A nanobody against a CHRD domain-containing protein from Sandaracinus amylolyticus

A histidine on a β-strand marks the site, one of three there that can offer both a flat ring and hydrogen bonds. The target is a CHRD domain-containing protein from Sandaracinus amylolyticus, possibly just one domain of it, and the binder is a 126-residue nanobody. All structures and binding effects here are computed, and however believable, none has been measured.

Target sequence: MIGLAVVGCGDDDEDAAFTSMLSLTTVEEVPVCPAAGADAMGSGDVLIDADGTSIRVMNLFYSGLSGPATAGHIHFGDRGEAGPVILPFADVTSPIDETFTAADYPASPPEGAPADFTAFVDAVRRGETYVNIHTEACAPGEIRAQIE

Starting nanobody: QVQLQESGGGLVQAGGSLRLSCAASGSISSNYDMGWYRQAPGKEREFVAGITSDGTTYYADSVKGRFTISRDNAKNTVYLQMNSLKPEDTAVYYCAVGHGGGGLPGFEDVNLVDYWGQGTQVTVSS

Predicted complex (target, then binder):
Amino acid sequence: MIGLAVVGCGDDDEDAAFTSMLSLTTVEEVPVCPAAGADAMGSGDVLIDADGTSIRVMNLFYSGLSGPATAGHIHFGDRGEAGPVILPFADVTSPIDETFTAADYPASPPEGAPADFTAFVDAVRRGETYVNIHTEACAPGEIRAQIE
Amino acid sequence: QVQLQESGGGLVQAGGSLRLSCAASGSISSNYDMGWYRQAPGKEREFVAGITSDGTTYYADSVKGRFTISRDNAKNTVYLQMNSLKPEDTAVYYCAVGHGGGGLPGFEDVNLVDYWGQGTQVTVSS
Repeated sequence: MIGLAVVGCGDDDEDAAFTSMLSLTTVEEVPVCPAAGADAMGSGDVLIDADGTSIRVMNLFYSGLSGPATAGHIHFGDRGEAGPVILPFADVTSPIDETFTAADYPASPPEGAPADFTAFVDAVRRGETYVNIHTEACAPGEIRAQIE
Repeated sequence: QVQLQESGGGLVQAGGSLRLSCAASGSISSNYDMGWYRQAPGKEREFVAGITSDGTTYYADSVKGRFTISRDNAKNTVYLQMNSLKPEDTAVYYCAVGHGGGGLPGFEDVNLVDYWGQGTQVTVSS
């Protein structure tokens, strides 16, 4: 069933809402982890509500990792760069479903990172952030997807 | 969510000692590392000392033999005993919690730090 809006009418913030489908792969990591699982991969979605007040990572599945996931995050950084952690996931058990608001933003953000949650949401919309999953063998990260 | 509060900074003469403390509020899961980093004016933030959840310690070469890191898991608190302080130790000192793994190289990568404290100033006068 195709859910189509027949007539675009009303003041809903649908055009301000943001979605990104994630395809996490080992080759997207910086640096690429030599110990990464040969079939390590993940998938998921990132959603930002129309008001820009929440970021939700949902349906984030992964498989084939070199070992148990030890951490997962949204980092600030362009594709091809390693950047600082901004939003740690509280629970990395697959599937991951985490919702972040301004209350979750670091009180002391890393140097160069957006100063607050609103600025960070803008960075996410601009493709300046990524999701990754870390393991013991791949402390800098094993699989990664840019949010775009 | 983890929040970190440093204390114990201040002004001290060269050759003196200070003890920094950092209390963490919230749950620190297994595999989380704790550490101390510092940033002098005009310089990048650098690793000073780290301690893993199982108690293994690592130190930057510049502080080995002078600084000692320890933790009190019952209080969720990490300490840095700083002895034989030198003017070049002057910096803002940050408590940090990282997601673990990677040993010394892992601690040296500031991008592996999950949570930072607000920092405490240490000034060593000559």

Numbering runs sequentially along each chain, without an antibody scheme. That histidine is the target's His73, and in the starting model the binder's Asp114 lies against it and forms a hydrogen bond. The binder's His99 meets target Ala71, His73 and His134, while its Asn111, Leu112 and Tyr115 cover neighbouring loops and strands. In the framework, Gln39 hydrogen-bonds to target Glu111. Mutations are always in the binder, in CDR3 unless noted, and each mutant is compared with the parent, the best design up to that point.

1. Asn111→Tyr. Predicted affinity decreases sharply. In the parent, Asn111 hydrogen-bonds to the backbone of target Ala82 and rests against Gly83 and Pro84. The mutant cannot be placed reliably on the target. A small amide suits this close approach to a loop backbone, and a phenol ring is probably too large.

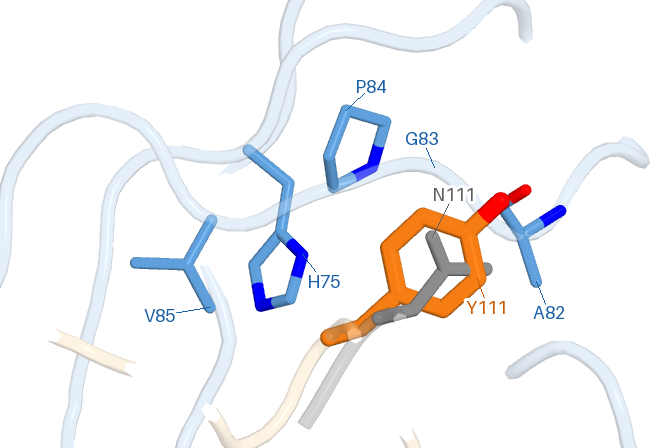
Asn111→Tyr laid onto the parent's pose near target Ala82, Gly83 and Pro84, with the old side chain gray, the new one orange and target residues blue. Throughout, dashed lines are the polar contacts of just the one model drawn; the text follows the consensus of the predictions, so the two can differ.

2. His99→Ser + Gly102→Gln + Pro105→Ala + Asp114→Glu. The result is a predicted gain, and this mutant becomes the parent. Ser99 gives up the histidine's hydrogen bonds to target His134 and the Ala139 backbone, and only grazes Thr70 and Ala71. Gln102 settles against target Ala139, while position 105 still has no lasting contact. Glu114, one methylene longer than aspartate, keeps the bond to His73 and also reaches Pro88. The binder's Asn111 gains a main-chain hydrogen bond with target Val85. These additions may outweigh the lost histidine contacts, but no single mutation can be credited.

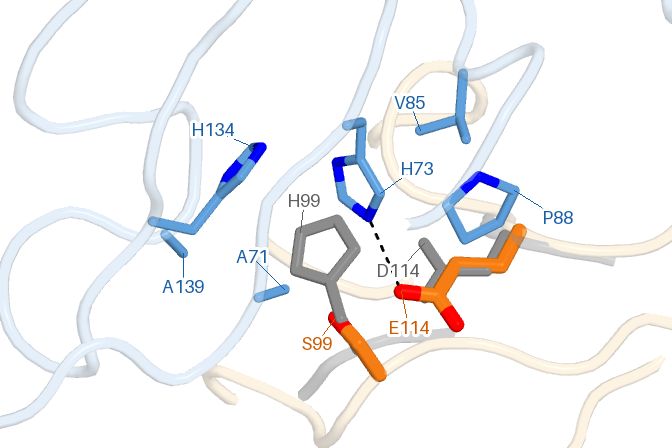
Asp114→Glu and His99→Ser, with target Ala71, His73, Pro88 and His134.

3. Asn111→Ser + Leu112→Asp. By the model, this mutant is much less likely to bind. No dependable pose remains. Serine shortens the side chain that reached the target's Ala82 backbone, and aspartate puts a charge where leucine covered nonpolar Ala139 and Pro140. Either could be responsible.

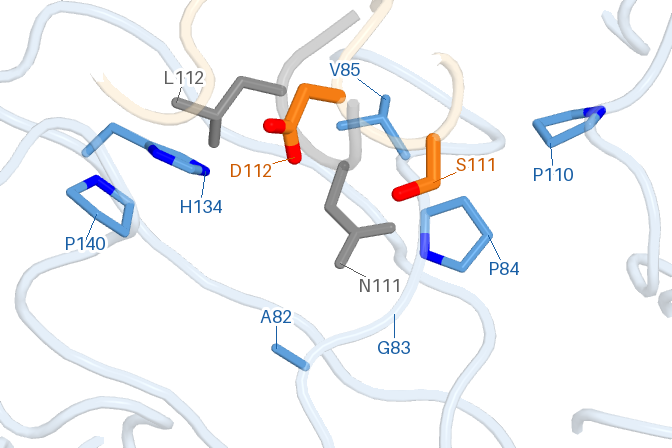
Asn111→Ser and Leu112→Asp, with target Ala82, Pro84 and Pro140.

4. Glu114→Trp. A large predicted loss follows. Glu114 bonds to target His73 and lies along Pro88, whereas the tryptophan mutant has no well-defined placement. The indole is bulky and cannot accept a hydrogen bond as a carboxylate does, and both differences may matter.

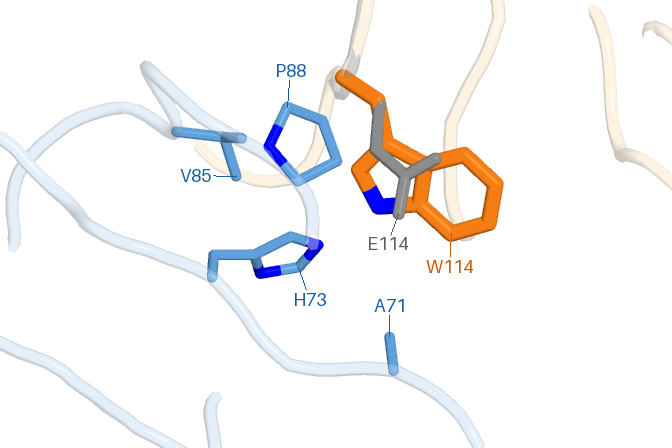
Glu114→Trp laid onto the parent's pose, with target His73 and Pro88.

5. Ser99→Thr + Gln102→Gly + Leu104→Arg + Glu114→Asn. Predicted affinity decreases steeply. The model finds no convincing complex. Glycine removes the side chain that met target Ala139, and asparagine leaves a shorter, neutral partner for His73. Ser99 had only faint contacts and Leu104 no persistent ones, but this mutant cannot separate the four effects.

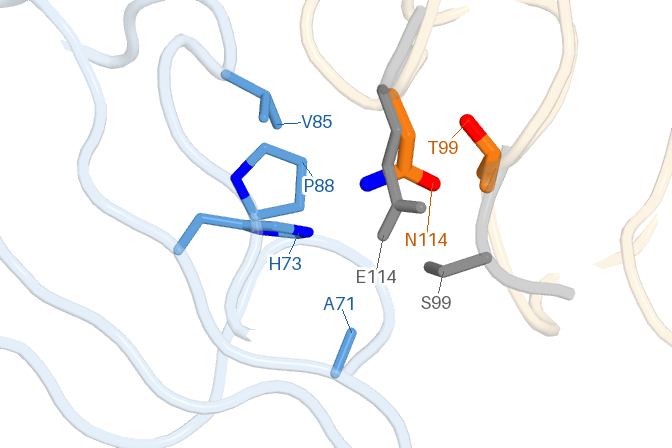
Glu114→Asn and Ser99→Thr laid onto the parent's pose, with target Ala71, His73 and Pro88.

6. Leu112→Phe. The model makes binding far less likely. Leucine sits against target Ala139 and Pro140, but the phenyl ring lies against His73 and His134 instead, and the binder's Gln102 picks up a hydrogen bond to target Thr70. These new contacts do not compensate. The ring may be too large for leucine's place beside Pro140.

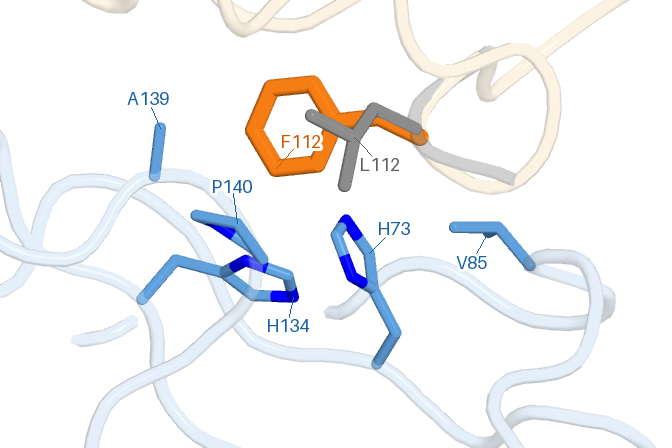
Leu112→Phe, with target His73, His134, Ala139 and Pro140.

7. Leu112→Phe + Val113→Ala + Glu114→Asp + Tyr115→Phe. The predicted loss is large. With no trustworthy pose, the new contacts are unknown. Phe112 is already costly alone and could explain the result. Aspartate bonds to target His73 in the starting design, so this says little against it, or against trimming the residues beside target Val85 and Pro88.

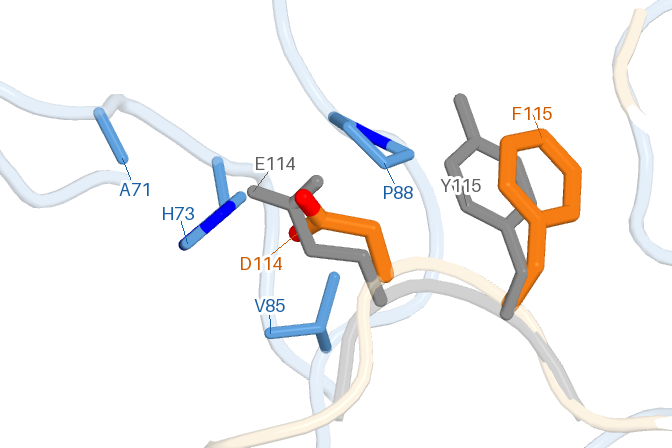
Glu114→Asp and Tyr115→Phe laid onto the parent's pose, with target His73, Val85 and Pro88.

8. Ser99→Ile + Asn111→Thr + Leu112→Ala + Glu114→Val. Predicted affinity decreases greatly. The binder no longer docks in a credible way. Valine has no polar group for target His73, threonine replaces the amide facing Ala82, and alanine offers less surface to Ala139 and Pro140. With isoleucine also adding bulk near Ala71, the cause cannot be narrowed down.

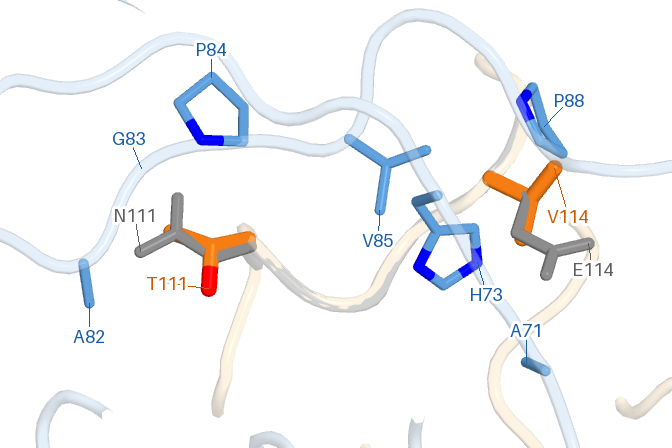
Glu114→Val and Asn111→Thr laid onto the parent's pose, with target His73, Ala82 and Pro84.

9. Leu112→Phe + Tyr115→Gly. This pair is much less likely to bind, according to the model. Its position on the target is uncertain. Glycine removes the ring that covered target Pro88, a commonly favorable aromatic–proline pairing, but the presence of Phe112 hides whatever that costs.

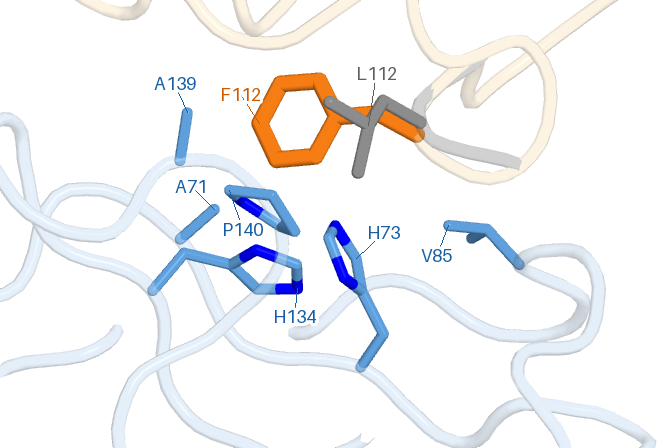
Leu112→Phe, with target His73, His134 and Pro140.

10. Asp109→Ser + Leu112→Gly. There is a heavy predicted loss. Asp109 only brushes target Pro140, and serine makes no lasting contact. Gly112 leaves Ala139 and Pro140 and just skims Val85. Losing leucine's nonpolar surface seems the likelier cause, although it is not tested alone.

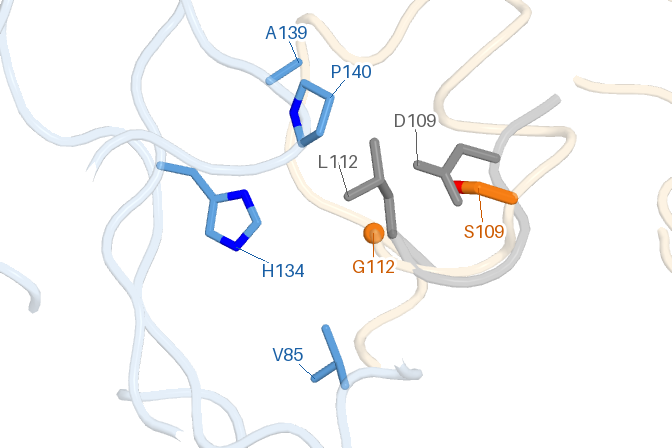
Leu112→Gly and Asp109→Ser, with target Val85, Ala139 and Pro140.

11. Ser99→Asn + Asp109→Asn + Val113→Ile + Glu114→Thr. Binding becomes far less likely in the model. No reliable arrangement emerges. Of the four replaced residues, only Glu114 has substantial contacts in the parent, so suspicion falls on the short, uncharged threonine facing target His73. The other mutations may contribute.

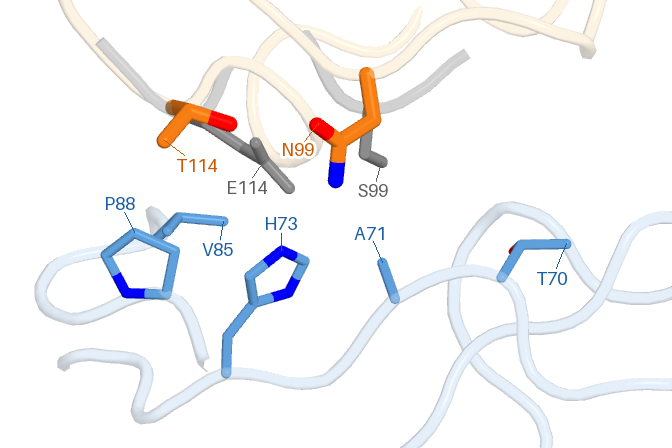
Glu114→Thr and Ser99→Asn, with target Thr70, Ala71, His73 and Pro88.

12. Val113→Trp. Predicted affinity decreases by a wide margin. Both side chains make only glancing contact with target Val85, so the local contacts do not explain it. Elsewhere, the binder's Gln102 loses its hold on target Ala139, and Asn111 its main-chain bond with Val85. The indole may disturb the shape of CDR3.

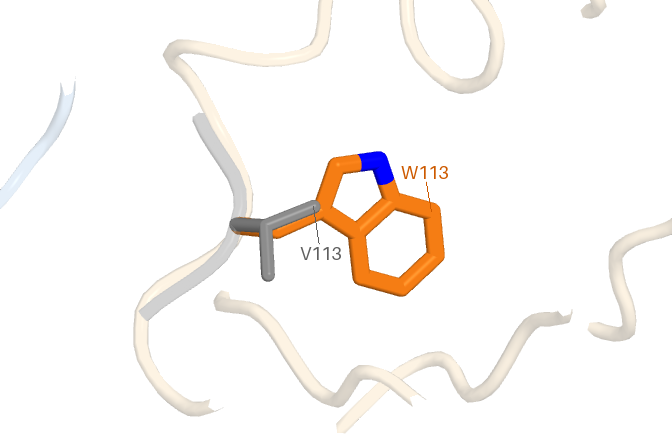
Val113→Trp, with no target residue close enough to be drawn.

13. Leu112→Val. Predicted affinity increases, and Val112 is carried forward. Valine keeps the contact with target Pro140 and exchanges Ala139 for His134. The binder's Gln1 gains a hydrogen bond to the backbone of target Tyr105. The same Gln102 and Asn111 contacts disappear as in mutant 12, so losing them need not be harmful. A compact, branched side chain appears to fit best between His134 and Pro140.

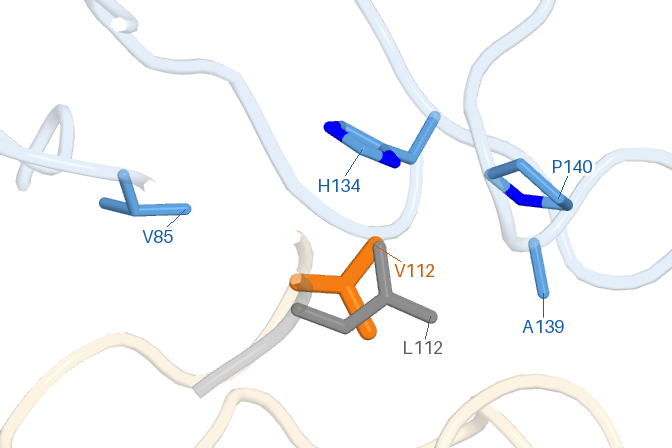
Leu112→Val, with target His134, Ala139 and Pro140.

14. Tyr58→Asn + Gln102→Leu. The pair brings a predicted gain and becomes the new parent. Position 58, in CDR2, has no persistent target contact before or after. Gln102 only grazes target Ala139, whereas leucine lies against His134, Thr135 and Ala139. The binder's Ser99 also gains a hydrogen bond to the target's Thr70 backbone. Wider nonpolar contact at 102 is the plausible explanation, though the two mutations are not separated.

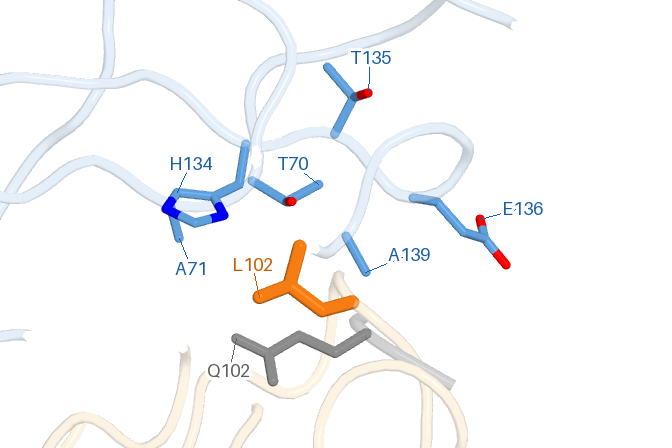
Gln102→Leu, with target His134, Thr135 and Ala139.

15. Gly101→Thr + Asn111→Gly + Val113→Ile + Glu114→Tyr. The model predicts a severe loss. It cannot settle on a pose. Tyrosine replaces the carboxylate at target His73 with a large ring, and glycine removes the side chain lying against Gly83 and Pro84. The mutations at 101 and 113 enlarge residues at the fringe of the interface. Their shares are unknown.

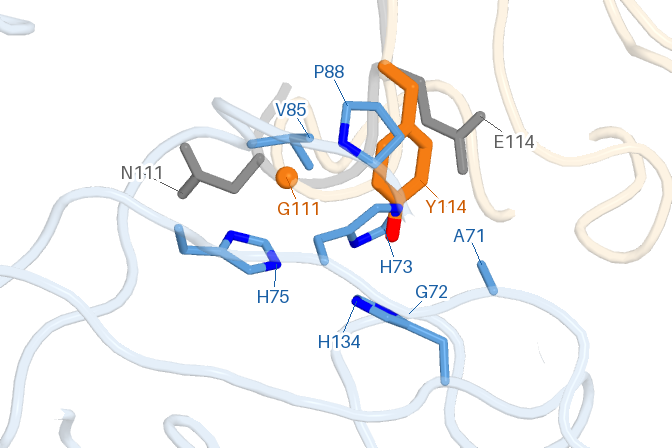
Glu114→Tyr and Asn111→Gly laid onto the parent's pose, with target His73, His75 and Pro88.

16. Glu114→Met. Predicted affinity decreases sharply. The parent's contacts with target His73 and Pro88 give way to a poorly defined complex. Methionine is flexible and close to glutamate in size, so bulk is an unlikely cause. Together with mutant 4, this suggests that the carboxylate and its hydrogen bond are what His73 requires.

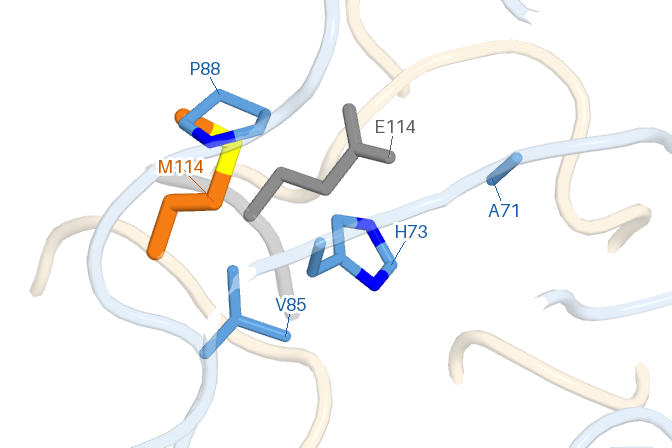
Glu114→Met, with target Ala71, His73 and Pro88.

17. Ser99→Leu + Tyr115→Gly. By the model, the mutant is far less likely to bind. Leu99 trades the bond to the target's Thr70 backbone for contact with Ala71, and Gly115 leaves Pro88 uncovered. The binder's Leu102 also loses target His134 and Thr135, and Val112 loses His134. The loop appears to sit less well overall, and either mutation could be the reason.

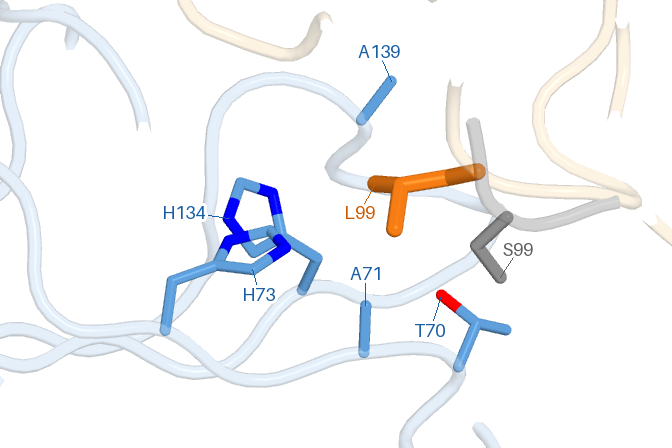
Ser99→Leu, with target Thr70, Ala71 and His134.

18. Ser99→Thr. Predicted affinity is essentially unchanged, and the parent stays. Threonine also exchanges the bond to target Thr70 for contact with Ala71. The binder's Leu102 gains contact with Thr70, while Val112 loses His134. The serine hydrogen bond therefore looks dispensable, and its loss is unlikely to explain mutant 17 alone.

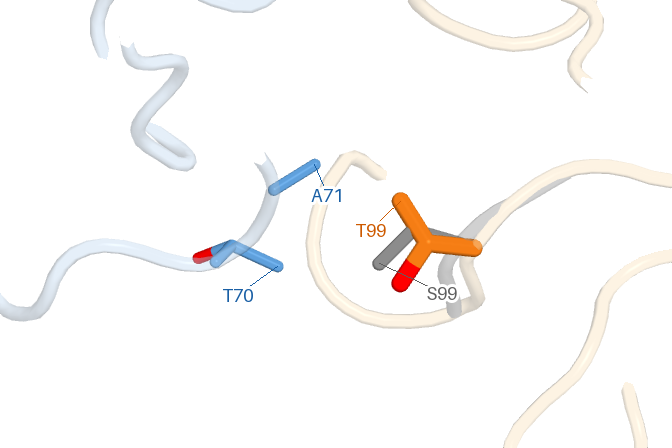
Ser99→Thr, with target Thr70 and Ala71.

The best design overall is mutant 14, which carries Tyr58→Asn + His99→Ser + Gly102→Leu + Pro105→Ala + Leu112→Val + Asp114→Glu relative to the start. Its predicted gain over the start is large, and its interface is modelled with confidence.

Final nanobody: QVQLQESGGGLVQAGGSLRLSCAASGSISSNYDMGWYRQAPGKEREFVAGITSDGTTNYADSVKGRFTISRDNAKNTVYLQMNSLKPEDTAVYYCAVGSGGLGLAGFEDVNVVEYWGQGTQVTVSS

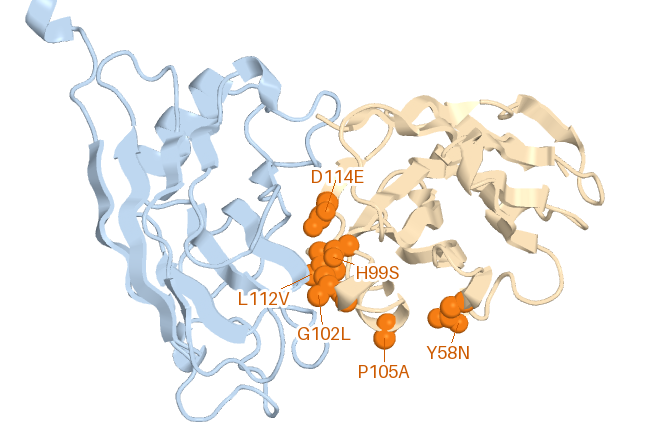
The whole final complex, with the target pale blue, the binder pale orange and side chains that differ from the start shown as orange spheres.

The predictions favor an acidic residue at binder position 114 to hydrogen-bond with target His73, with glutamate also reaching Pro88. They favor moderately sized aliphatic side chains around target His134: valine at 112, beside Pro140, and, on less direct evidence, leucine at 102, beside Thr135 and Ala139. Serine and threonine serve about equally at 99. Asn111 against target Gly83 and Pro84, and Tyr115 against Pro88, are worth keeping, although Tyr115 is never changed alone. In the framework, Gln39 bonds to target Glu111 and Gln1 rests against Asp104, but neither is tested. The clearest things to avoid, by the model, are losing the carboxylate at 114 and placing aromatic rings at 111, 112 or 113.